Antibody edits against an MqsR family toxin

The surface covered by this antibody Fv consisted of a helical stretch and the neighbouring loops and strands of a type II toxin-antitoxin system MqsR family toxin from Coriobacteriales. All structures and effects here came from computation, with nothing measured at the bench.

Target: MAGTRNRPTYDLDEVRDLVMADHSRMRSRADRFVRAHYGMMAREVVRSVFAAMRREHFVKSVELEKRPGTWADVYVRMVYDDVEWYVKFFIDGDEPTVEIWSLNWDGTVH

Starting antibody: VH: DVQLQESGPGLVKPSQSLSLTCTVTGYSITSPSQWNWIRQFPGNKLEWMGYIYYNGKTYYNPSLKSRISITRDTSKNQFFLQLNSVTTEDTATYYCAITKGHNSYWGQGTLVTVSA VL: DIVLTQSPTIMSVSPGEKVTLTCSASSSVDDLPLYWYQQKPGSSPKVWIYSASKLASGVPARFSGSGSGTSYSLTISSMEAEDAASYFCLQVNDGLRTFGGGTKLELK

Residues were numbered sequentially along each chain, without a standard antibody scheme.

1. The first variant changed heavy-chain glutamine 34 to glutamate, in CDR-H1, and was predicted to bind far more weakly. The glutamine had hydrogen-bonded to the backbone of target His37. Glutamate cannot donate such a bond and may have buried a charge, but no reliable pose emerged to check this.

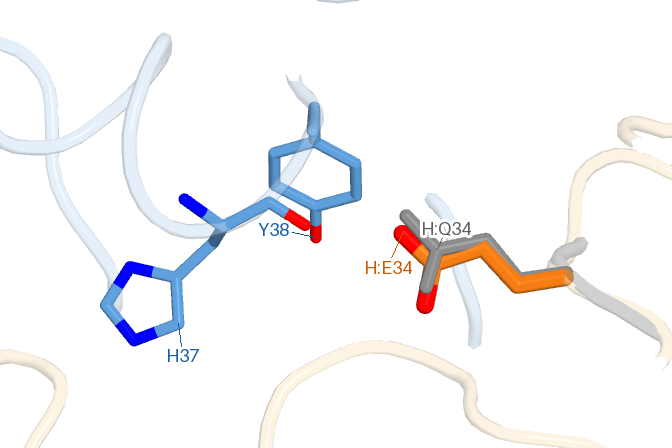
Heavy-chain glutamine 34 to glutamate, overlaid on the earlier pose near target His37 and Tyr38, with the old side chain gray, the new orange and target residues blue. Here and below, any dashes link polar atoms that lie close in one sampled model; the text counts only contacts that most of the models share.

2. For heavy-chain histidine 102 to tryptophan, in CDR-H3, the predicted effect was positive. Both side chains lay against target Trp105, and the larger ring probably buried more of that aromatic surface. This variant became the running best.

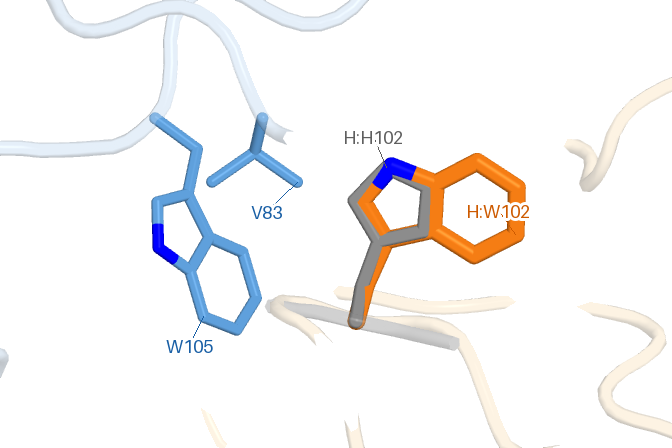
Heavy-chain histidine 102 to tryptophan, with target Val83 and Trp105.

3. Changing light-chain aspartate 30 to glutamine, in CDR-L1, left predicted binding about level. A salt bridge with target Arg32 dwindled to a glancing touch, and light-chain Tyr35 lost its hold on target His37. The contacts did not explain why these losses cost so little. Aspartate stayed.

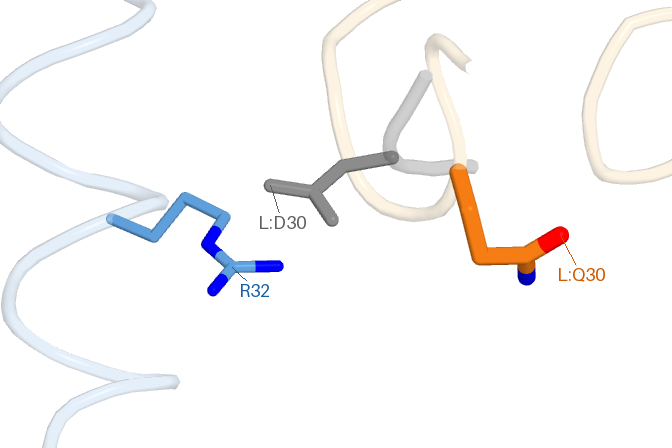
Light-chain aspartate 30 to glutamine, with target Arg32.

4. Heavy-chain tyrosine 53 to methionine, in CDR-H2, had a neutral predicted effect. Tyrosine had rested on target Met41, while the flexible methionine reached both Met40 and Met41. Heavy-chain Asn55 lost contact with target Met41, perhaps offsetting the gain. The edit was dropped.

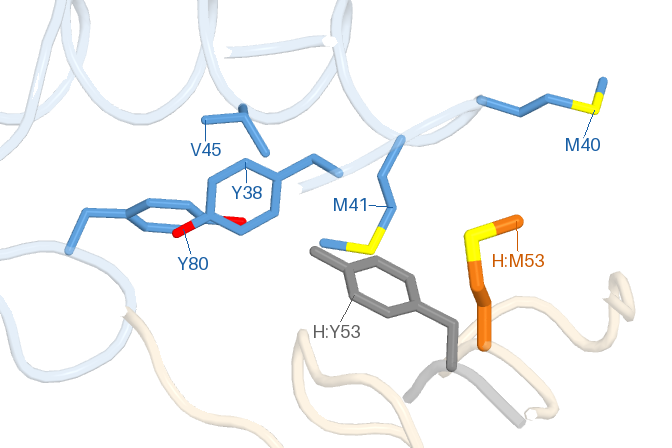
Heavy-chain tyrosine 53 to methionine, with target Tyr38, Met40, Met41, Val45 and Tyr80.

5. With heavy-chain proline 32 to serine, in CDR-H1, the antibody was predicted to bind more tightly. Proline had leaned on target Tyr80, yet serine made no lasting contact, and heavy-chain Gln34 lost its hydrogen bond. Meanwhile, light-chain Tyr50 met target Trp105, light-chain Val92 met target His37, and light-chain Asp94 formed a backbone hydrogen bond with target Ala36. Removing the rigid proline may have let the antibody settle differently. This became the running best, retaining heavy-chain Trp102.

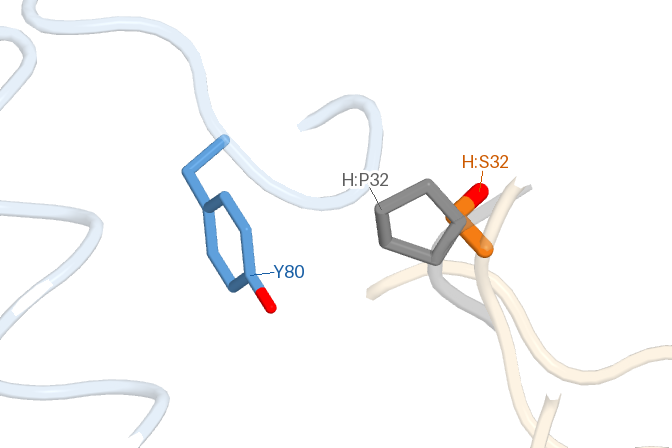
Heavy-chain proline 32 to serine, with target Tyr80.

6. Heavy-chain tyrosine 53 to phenylalanine had a strongly negative predicted effect. In the running best, this tyrosine now hydrogen-bonded to the backbone of target Tyr38 and nestled against Met40 and Met41. Phenylalanine kept the packing but lacked the bonding hydroxyl, and the three new light-chain contacts disappeared. The hydroxyl may have anchored this pose, a role not seen when methionine was tolerated earlier.

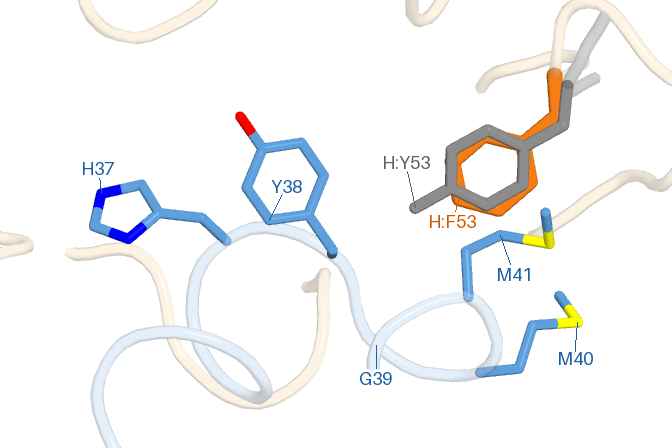
Heavy-chain tyrosine 53 to phenylalanine, with target His37 through Met41.

7. Next came heavy-chain tyrosine 54 to histidine, in CDR-H2, with little predicted change. Tyrosine had covered target Met41 and hydrogen-bonded to target Glu44, whereas histidine only grazed target Tyr80. Neither lost contact appeared essential, though tyrosine remained in the running best.

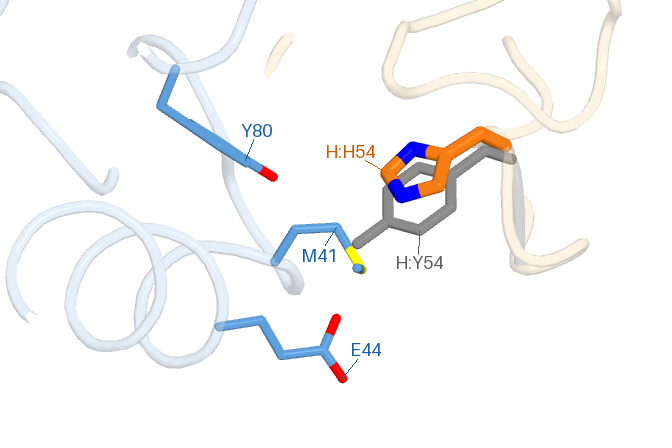
Heavy-chain tyrosine 54 to histidine, with target Met41, Glu44 and Tyr80.

8. The variant carrying heavy-chain tyrosine 54 to phenylalanine was predicted to bind more weakly. The ring still touched target Met41, but the bond to Glu44 was gone. Histidine had lost that bond harmlessly, so the trouble may have been a wholly nonpolar ring beside a charged residue.

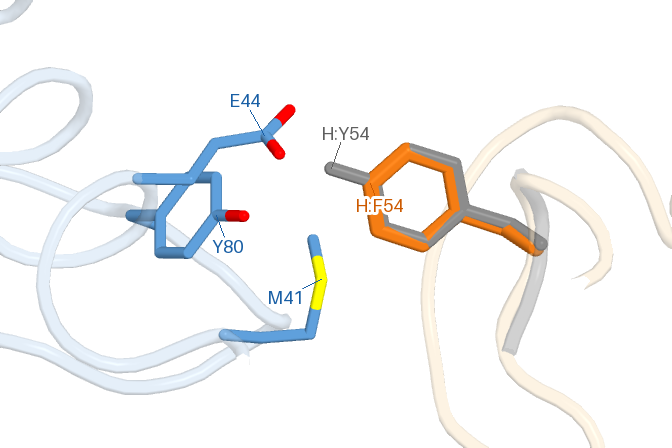
Heavy-chain tyrosine 54 to phenylalanine, with target Met41, Glu44 and Tyr80.

9. Heavy-chain tyrosine 105 to arginine, in CDR-H3, scarcely altered predicted binding. Tyrosine had only brushed target Asp82, and arginine found no stable partner despite that nearby negative charge. Gains and losses elsewhere seemed to cancel, and the edit was not kept.

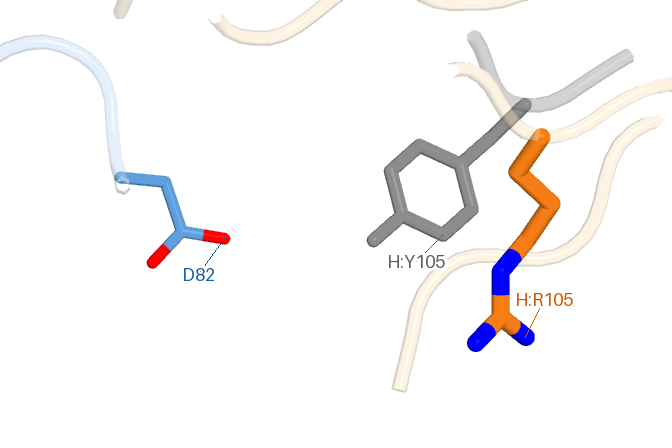
Heavy-chain tyrosine 105 to arginine, with target Asp82.

10. For light-chain tyrosine 35 to leucine, in CDR-L1, the predicted effect was sharply negative. Tyrosine had both pressed against and hydrogen-bonded to target His37. Leucine, shorter and nonpolar, did neither, and light-chain contacts with target Phe33 and Trp105 also vanished. The third variant had lost the His37 contacts without penalty, so the ring may also have supported the surrounding loops.

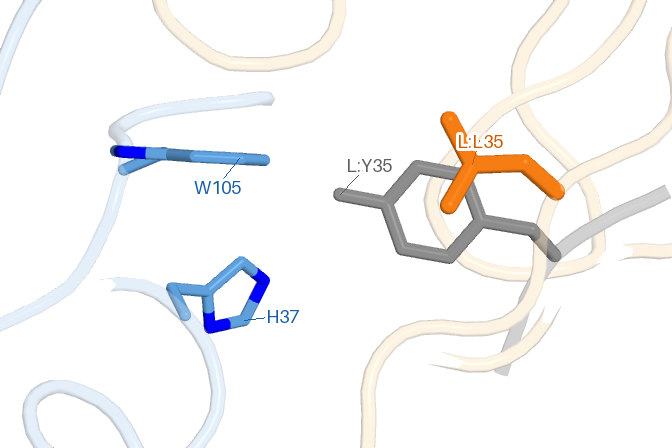
Light-chain tyrosine 35 to leucine, with target His37 and Trp105.

11. Light-chain aspartate 94 to asparagine, in CDR-L3, was predicted to bind about as well as the running best. Both residues hydrogen-bonded to target Ala36 backbone to backbone, which probably made the side-chain charge unimportant. Aspartate was retained.

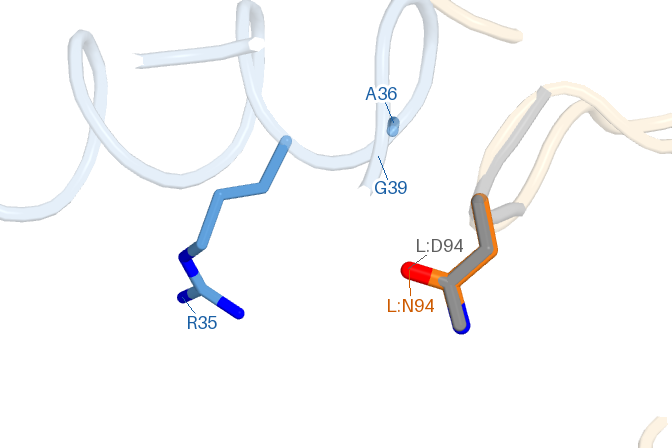
Light-chain aspartate 94 to asparagine, with target Arg35, Ala36 and Gly39.

12. After heavy-chain tyrosine 53 to leucine, the antibody was predicted to bind much more weakly. Leucine still reached target Met41 but gave up Met40 and the bond to the Tyr38 backbone. Like phenylalanine, it suggested that nonpolar packing alone was insufficient in this pose.

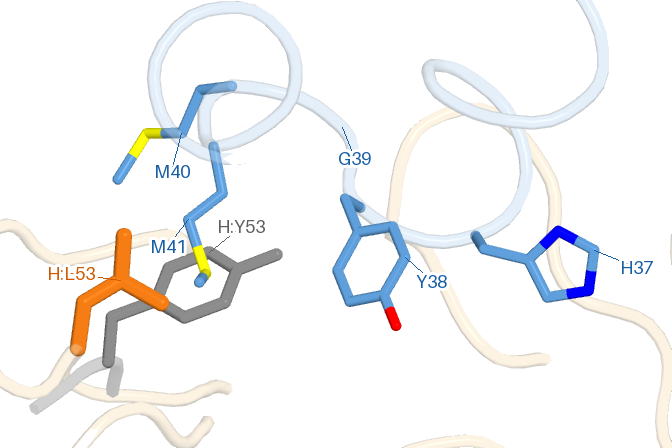
Heavy-chain tyrosine 53 to leucine, with target His37 through Met41.

13. The predicted effect of heavy-chain threonine 58 to leucine, in CDR-H2, was negligible. Threonine had skimmed target Met40, and leucine made no persistent contact. Extra hydrophobic bulk apparently had nothing to cover at this edge, and threonine stayed.

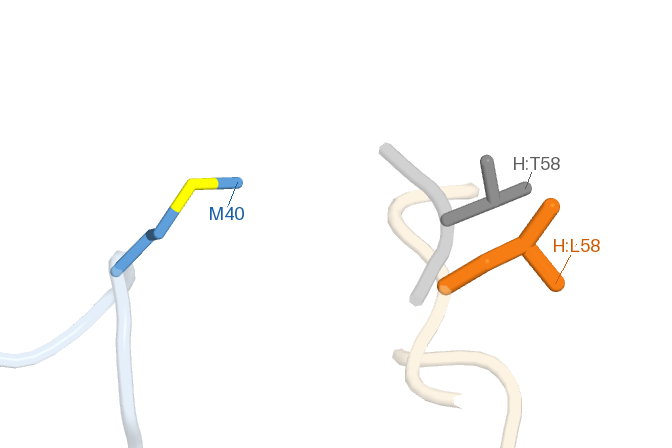
Heavy-chain threonine 58 to leucine, with target Met40.

14. Heavy-chain asparagine 55 to valine, in CDR-H2, gave a negative predicted effect. Either residue touched target Met41, but with valine the neighbouring heavy-chain Tyr54 no longer did, and light-chain contacts with target Trp105 and Ala36 slipped. Asparagine suits tight turns, so branched valine may have strained the loop.

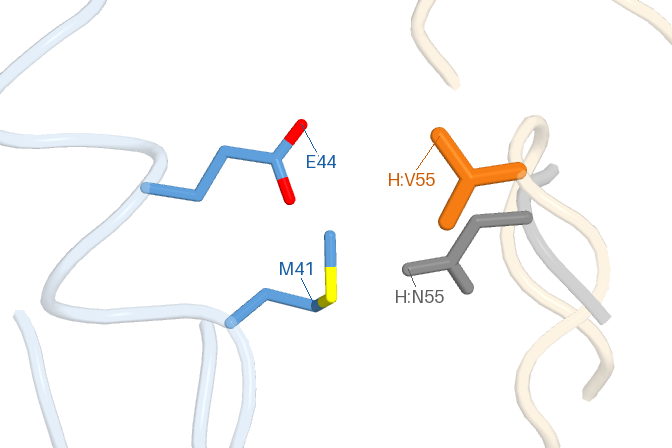
Heavy-chain asparagine 55 to valine, with target Met41 and Glu44.

15. With heavy-chain serine 33 to glycine, in CDR-H1, binding was predicted to be weaker. Both residues hardly reached target Asp81, so direct contact offered no explanation. Light-chain Val92 and Asp94 lost their partners, possibly because a looser loop shifted the pose.

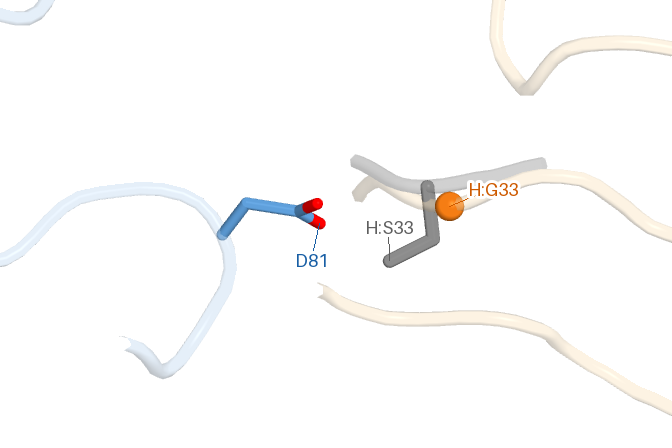
Heavy-chain serine 33 to glycine, with target Asp81.

16. For heavy-chain glutamine 34 to threonine, the predicted effect was negative. Glutamine by now lay only lightly against target His37. The shorter threonine made no consistent contact, and light-chain Tyr50 left target Trp105. Together with the glutamate result, this suggested a preference for a long, uncharged polar side chain, even without a hydrogen bond.

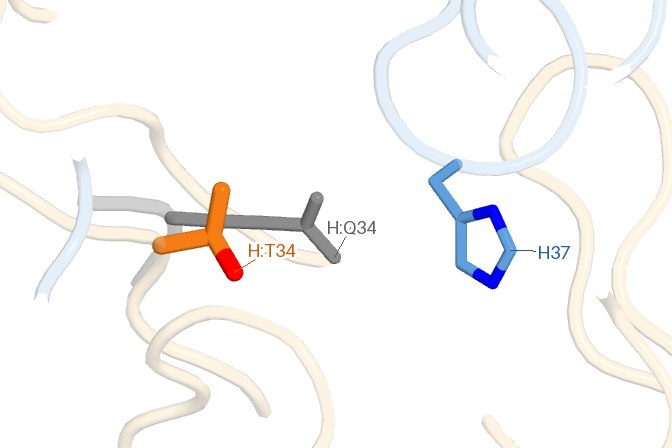
Heavy-chain glutamine 34 to threonine, with target His37.

The best design overall carried two heavy-chain edits, histidine 102 to tryptophan and proline 32 to serine. It had a confidently modelled interface and was predicted to bind far more tightly than the starting antibody.

Final antibody: VH: DVQLQESGPGLVKPSQSLSLTCTVTGYSITSSSQWNWIRQFPGNKLEWMGYIYYNGKTYYNPSLKSRISITRDTSKNQFFLQLNSVTTEDTATYYCAITKGWNSYWGQGTLVTVSA VL: DIVLTQSPTIMSVSPGEKVTLTCSASSSVDDLPLYWYQQKPGSSPKVWIYSASKLASGVPARFSGSGSGTSYSLTISSMEAEDAASYFCLQVNDGLRTFGGGTKLELK

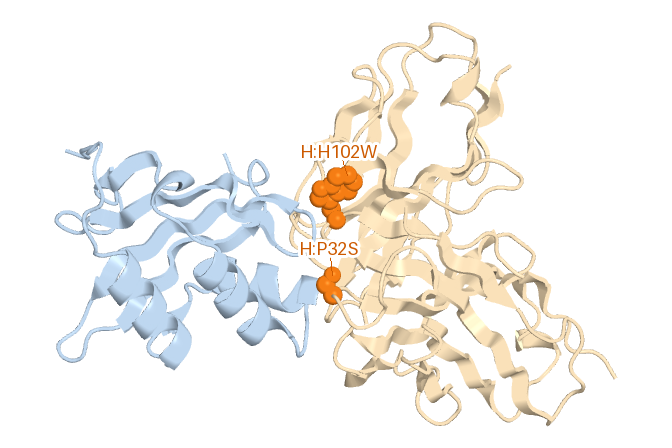
The whole final complex, with the target pale blue, the antibody pale orange and side chains differing from the start as orange spheres.

What, then, did this target want? The predictions favored aromatic side chains at three sites: heavy-chain Trp102 against target Trp105, light-chain Tyr35 against target His37, and heavy-chain Tyr53 across target Met40 and Met41, with its hydroxyl reaching the Tyr38 backbone. Backbone hydrogen bonds to target Ala36 and Asp81 complemented these.

Around them, the predictions favored heavy-chain serines at 32 and 33, glutamine at 34, a polar ring at 54 and asparagine at 55. Charge edits at light-chain 30 and 94 and heavy-chain 105 made little difference. The choices to avoid, by prediction, were glutamate at heavy-chain 34, proline or glycine in place of those respective serines, and phenylalanine or leucine replacing the interface tyrosines where tested.